Reshaping a minibinder for the cold-shock domain of LIN28B

An exposed patch of aromatic rings, interspersed with charged and polar groups, poses a chemical problem: a binder must cover the rings while compensating their neighbors for the water they lose. The cold-shock domain of human protein lin-28 homolog B (LIN28B) presents such a surface across its strands and adjoining loops.

Target sequence: RGTGHCKWFNVRMGFGFISMINREGSPLDIPVDVFVHQSKLFMEGFRSLKEGEPVEFTFKKSSKGLESIRVTGP

Starting design, a helical minibinder of 81 residues: MEKVTEEDKREVKRIAFRYVKRRAREEGVSEEFVEAMEEVFEKLYRLLSKKVPRKSFPKVFLNEFNFMFEFALDFYLEENQ

Predicted structure:
């Protein structure tokens, strides 16, 4: 489980990246990028992210890096 | 600290998109996907050109862009296969 903010999100393709700044309740010295797909956004209204939008999320390691499982607002 | 130039931008774009276009042809993905990667390129360029010193910029940028491209491509292929 982590928190951070949206680095960028492409609405047309439905994906983007989150910059994680806290992991498991601990602040990170260097932010870590986490992939996010539109289908993993669990929020009312628009299912997209704005650059800089604060988020809370769960994630998993994949062979390519970190991938979000469930993304919500703060 | 020396700032990233337009020539630097053109060079990384050329390198990045030669690879993107080759992989898109190999995998049979749409031109729409390639166009989306152009938007990703511009956003990433805006973010990194202000943070990364010029001498390290090409390597740092291409590493980050290629990471995002490969992740996006694999996801796109899983959704369409």
């Amino acid at each position: 489980r982590g928190t951070g903010h949206c680095k960028w999100f492409n609405v047309r393709m439905g994906f983007g990246f989150i910059s994680m700044i806290n992991r498991e309740g601990s602040p990170l010295d260097i932010p870590v990028d986490v992939f996010v797909h539109q289908s993993k956004l669990f929020m009312e209204g628009f299912r997209s992210l704005k650059e800089g939008e604060p988020v809370e999320f769960t994630f998993k390691k994949s062979s390519k890096g970190l991938e979000s499982i469930r993304v919500t607002g703060p | 600290m020396e700032k990233v130039t337009e020539e630097d931008k053109r060079e990384v774009k050329r390198i990045a998109f030669r690879y993107v276009k080759r992989r898109a042809r190999e995998e049979g993905v749409s031109e729409e996907f390639v166009e989306a990667m152009e938007e990703v390129f511009e956003k990433l360029y805006r973010l990194l050109s202000k943070k990364v010193p010029r001498k390290s910029f090409p390597k740092v940028f291409l590493n980050e862009f290629n990471f995002m491209f490969e992740f996006a491509l694999d996801f796109y292929l899983e959704e369409n296969q």

Every structure and every effect on binding described here was computed, not measured. A script chose the substitutions, all in the binder, and each mutant was built from and compared with the reference, meaning the best design so far.

The first mutant combined E39Q and L47Q in helix 2 with M68N in helix 3. The starting design had no reliable placement on the target, so the old residues had no assignable contacts. Predicted binding hardly changed, and placement stayed uncertain.

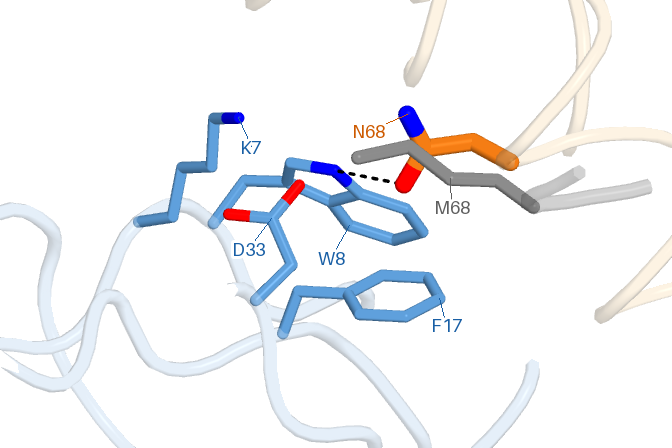
M68N is shown with target K7, W8, F17 and D33, with the old side chain gray, the new one orange and target residues blue. Throughout, dashed lines are the polar contacts of just the one model drawn; the text goes by what most predictions agree on, which may be fewer bonds.

V40A, K43S and L47Q, all in helix 2, were next applied to the same starting design. They were predicted to strengthen binding, and this mutant became the reference. A defined interface appeared: A40 and S43 lay against target W8, S43 and Q47 hydrogen-bonded to the backbone of target K7, and S43 also bonded to target E51. Smaller side chains may have let the helix approach the tryptophan, though no substitution was isolated.

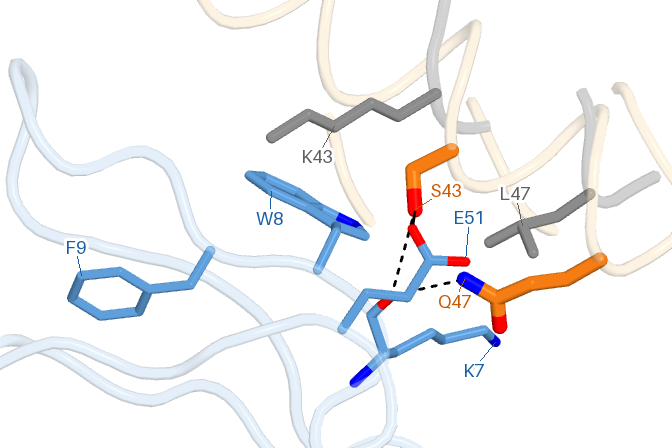
K43S and L47Q are shown with target K7, W8, F9 and E51.

V20I, S43K and M68Y altered a residue outside the interface, that serine, and a methionine touching target W8 and F17. Predicted binding was similar, so the reference stayed. K43 touched target W8 without the serine's hydrogen bonds, while Y68 bonded to target K7 and D33. Gains may have offset losses.

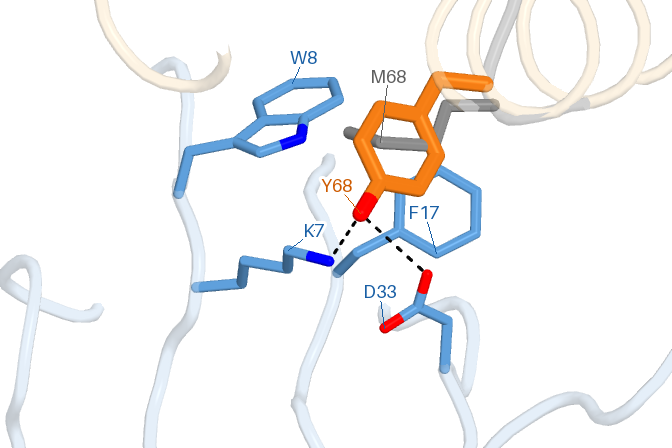
M68Y is shown with target K7, W8, F17 and D33.

F33L, M68F and F71I changed hydrophobic contacts: F33 had covered target M13 and F15, M68 target W8 and F17, and F71 target F17, F35 and K64 through L66. Predicted binding was weaker, and the binder lost its defined position. Removing rings may have left the hydrophobic patch poorly covered.

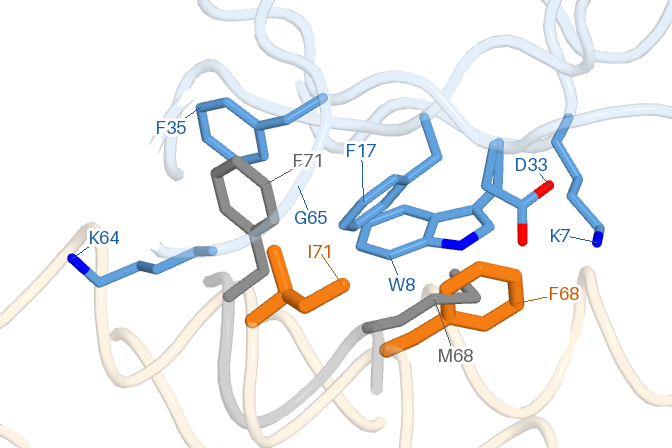
F71I and M68F are shown with target residues including W8, F17 and F35.

A36E and S43R replaced an alanine against target N10 and M13 and the serine beside target K7, W8 and E51. The pair was predicted to weaken binding. No dependable arrangement remained, perhaps because long, charged side chains fitted this close approach poorly.

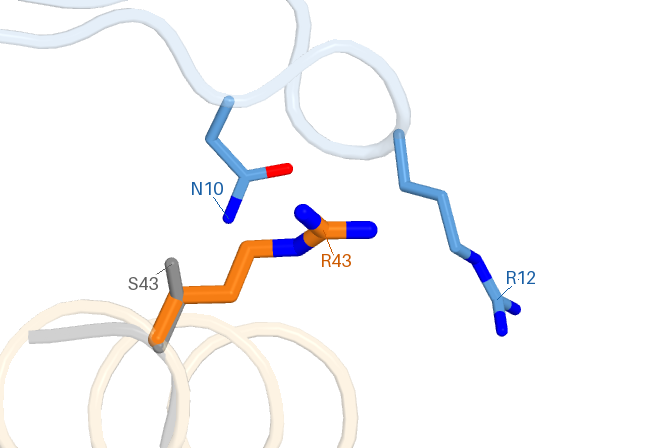
S43R is shown with target N10 and R12, the old binder overlaid on the new pose.

M68Y was then tried alone, replacing the methionine against target W8 and F17. It left predicted binding essentially unchanged. The tyrosine hydrogen-bonded to target K7 and D33, but binder S43 lost its bonds to target K7 and E51, suggesting an even trade.

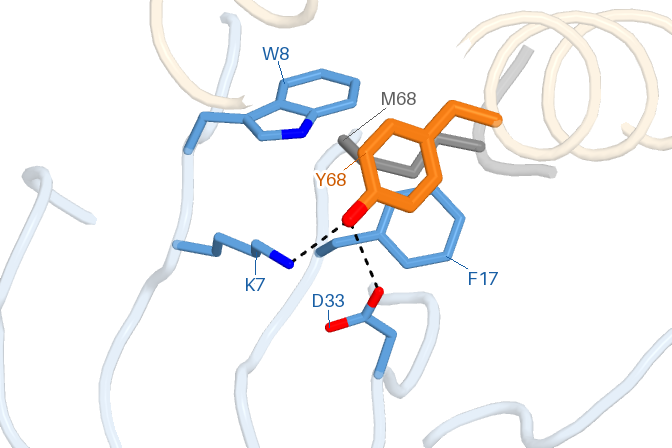
M68Y is shown beside target K7, W8, F17 and D33.

A36H, E70Q and F71I altered the alanine by target N10 and M13, a glutamate grazing target K64, and the ring over target F17 and F35. Predicted binding was far weaker, with no reliable placement. Both mutants containing F71I had now fared poorly, which implicated the lost ring, although crowding at position 36 could have contributed.

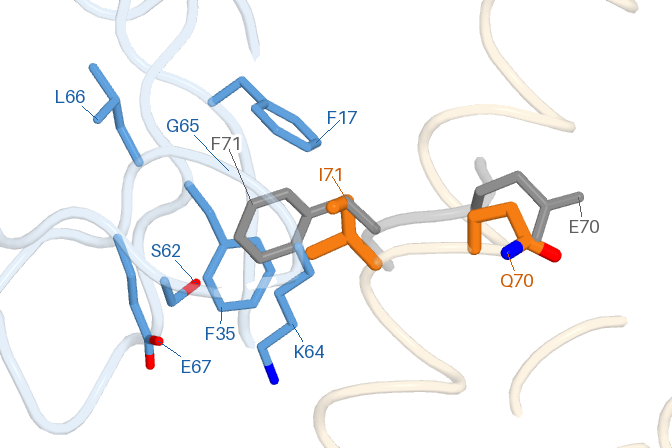
F71I and E70Q are shown with target residues including F17, F35 and K64.

Q47R and E70Q replaced the glutamine bonded to the backbone of target K7 and the glutamate skirting target K64. Binding was predicted to weaken, and the complex became uncertain. Since E70 had made little contact, losing the glutamine's fit seemed the likelier cause.

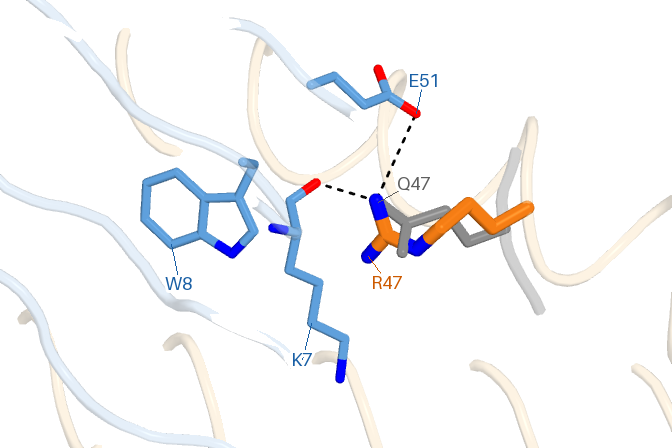
Q47R is shown with target K7, W8 and E51.

A36H, A40W and R46W replaced the alanines facing target N10, M13 and W8, and an arginine salt-bridged to target E51. This combination weakened predicted binding and left no trustworthy pose. Added bulk, the lost charge pair or both could have been responsible.

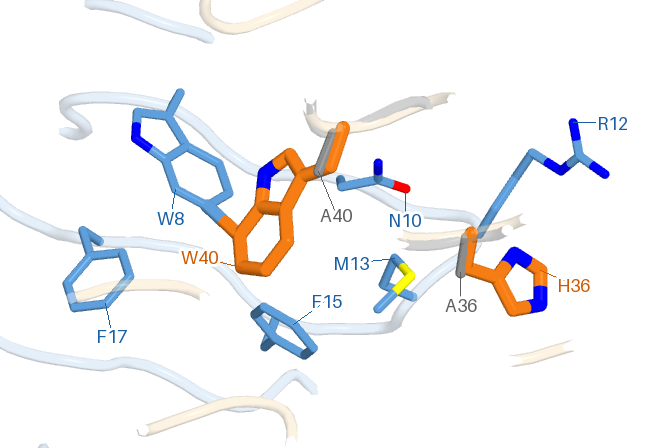
A40W and A36H are shown with target residues including W8, N10 and M13, the old binder overlaid on the new pose.

R25K, V29A and P53S changed residues with no lasting target contact. Predicted binding stayed level. The new residues also remained outside the interface, while the salt bridge to target K64 shifted from binder D74 to E78.

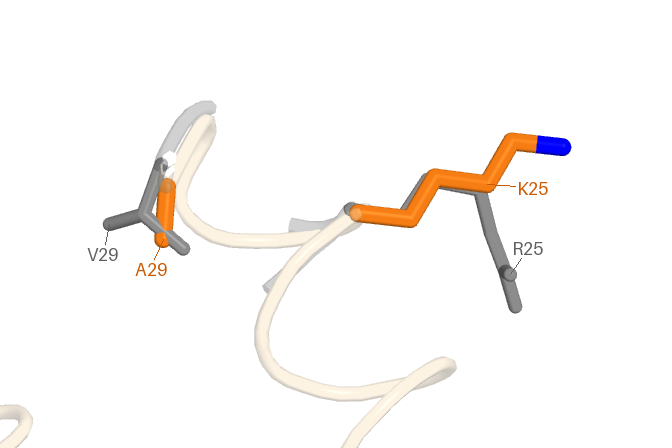
R25K and V29A are shown, with no target residue near enough to draw.

E39Q alone changed a glutamate that hydrogen-bonded to target N10. Predicted binding was stronger, making this the reference. Q39 kept that bond, nestled against target N10 and added a bond to the backbone of target F9. An amide can donate hydrogen bonds where a carboxylate only accepts, which probably suited this strand.

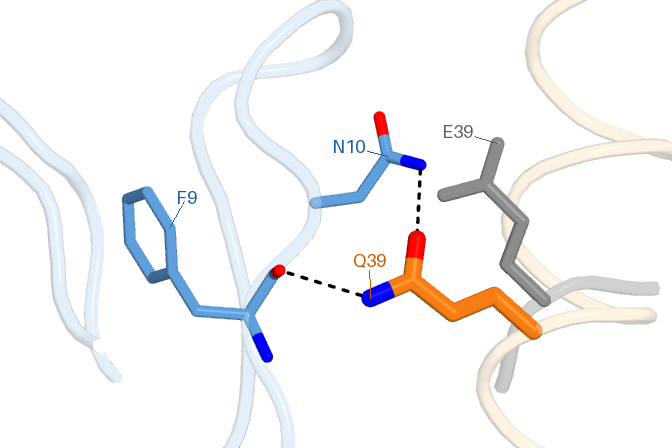
E39Q is shown with target F9 and N10.

A40F and Q47E altered the contacts with target W8 and the backbone of target K7, respectively. They were predicted to weaken binding. F40 still touched target W8 and E47 formed a salt bridge with target K7, but the backbone bonds from binder positions 39 and 47 disappeared. The larger ring may have displaced the helix.

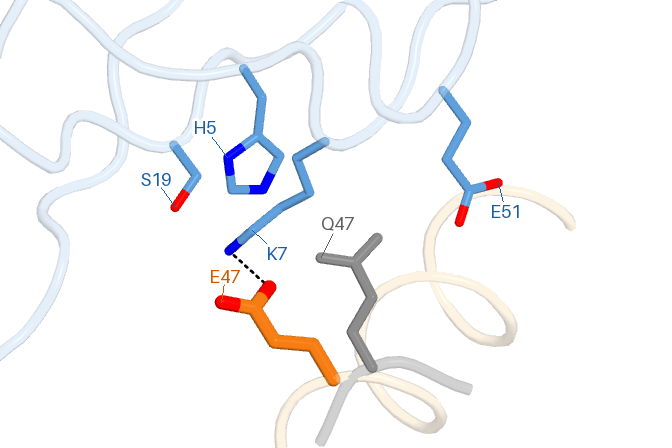
Q47E is shown with target H5, K7, S19 and E51.

In helix 3, A72F and F75Q replaced an alanine against target F15 and a ring against target F35 and H37. Predicted binding weakened sharply, and no convincing placement survived. Plausibly, one substitution overfilled a tight space while the other uncovered aromatic surface.

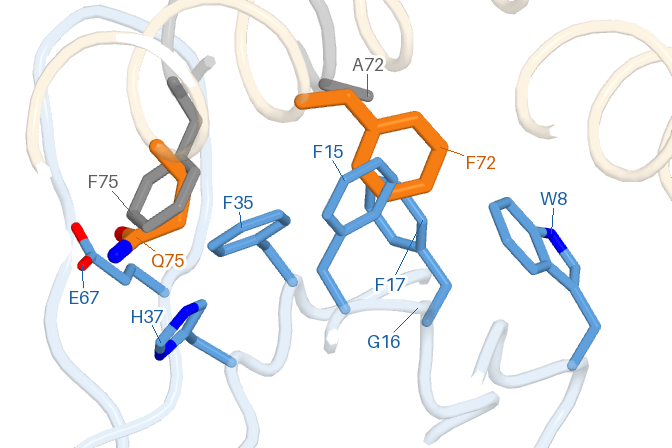
A72F and F75Q are shown with target residues including F15, F35 and H37.

M1Q, Q39E and M68D changed the free terminus, the glutamine bonded to target F9 and N10, and the methionine over target W8 and F17. Predicted binding was about equal. E39 lost the backbone bond, while D68 bonded to target W8 and paired with target K7, despite sitting near the like charge of target D33. A benefit at position 68 may have cancelled the cost of reverting position 39.

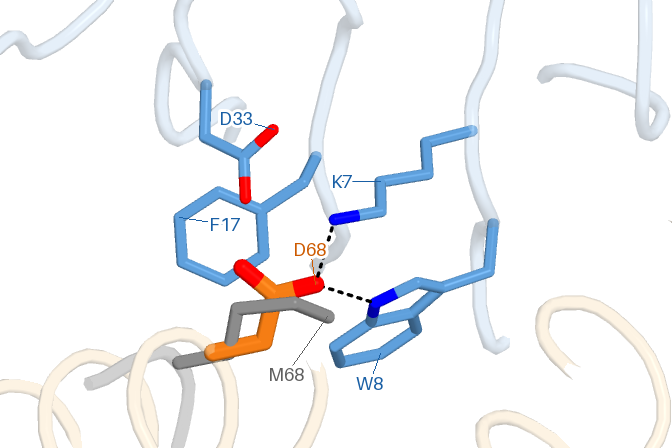
M68D is shown with target K7, W8, F17 and D33.

L44I and M68N replaced a leucine that only brushed target K7 and the same methionine. Predicted binding was far stronger, and the pair entered the reference. I44 rested against target K7 and W8, while N68 hydrogen-bonded to target W8 and D33 and still touched target F17. A neutral amide probably satisfied these polar groups without repulsion as isoleucine improved the packing, but their contributions were not separated. M68N had brought no evident gain in the first mutant, suggesting that context mattered.

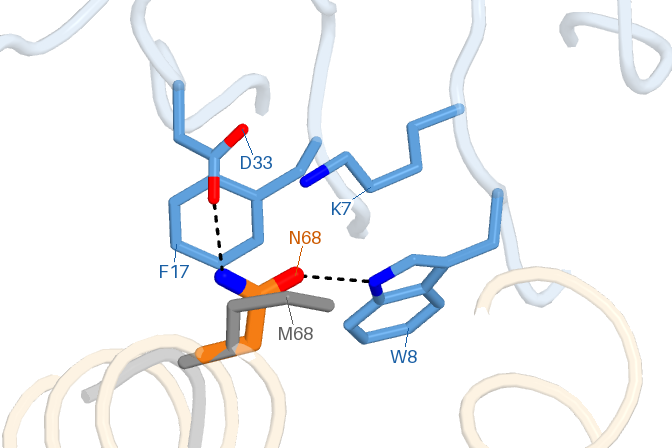
M68N is shown with target K7, W8, F17 and D33.

E11R, E31Q and A72S changed two glutamates outside the interface and the alanine against target F15. They were predicted to strengthen binding slightly and were carried forward. S72 kept the same contact and the others made no steady ones, so the contacts did not explain the gain.

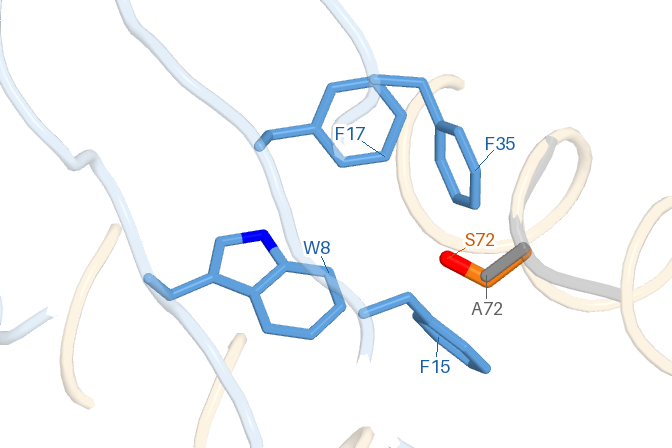
A72S is shown with target W8, F15, F17 and F35.

Q39E, S56D and N68H replaced the glutamine at target F9 and N10, a serine outside the interface, and the asparagine bonded to target W8 and D33. Predicted binding was slightly weaker. H68 preserved those bonds, but E39 lost the backbone bond, and binder E32 and E35 lost their salt bridges to target R12. The reversion at position 39 was a plausible contributor.

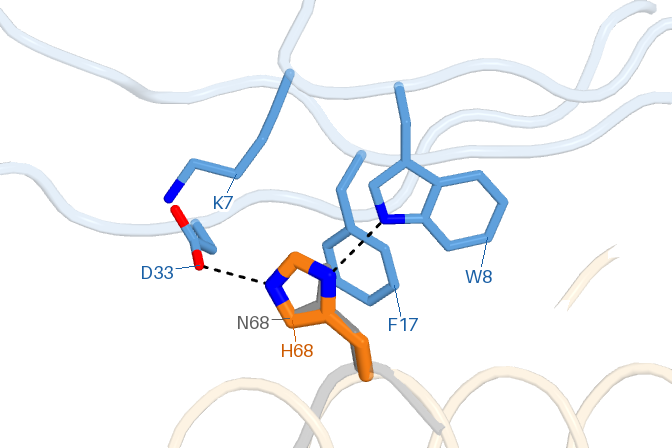
N68H is shown with target K7, W8, F17 and D33.

The best design therefore carried E11R, E31Q, E39Q, V40A, K43S, L44I, L47Q, M68N and A72S. Its predicted binding was far stronger than the starting design's, and its interface was modelled with confidence.

Final sequence: MEKVTEEDKRRVKRIAFRYVKRRAREEGVSQEFVEAMEQAFESIYRQLSKKVPRKSFPKVFLNEFNFNFEFSLDFYLEENQ

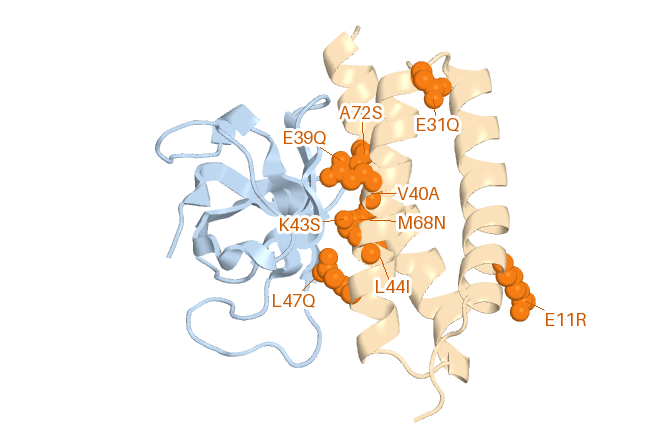
The whole final complex is shown with the target pale blue, the binder pale orange and side chains differing from the start as orange spheres.

For this target, the predictions favored a helix 2 with small residues at 36, 40 and 43, isoleucine at 44 against target K7 and W8, and glutamines at 39 and 47 reaching the target backbone. On helix 3, they favored a compact, neutral hydrogen-bonding residue at 68, linking target W8 and D33, and a small residue at 72. Binder F33, F71 and F75 covered the hydrophobic surface around target F15, F17 and F35. At the rim, binder E32 and E35 paired with target R12, binder R46 with target E51, binder E64 with target K7, and binder E78 with target K64. On the evidence of combined substitutions, the predictions disfavored bulk at 36, 40 or 72, charge at 47, and removal of those phenylalanines. The cleanest comparison, at position 39, favored an amide over an acid.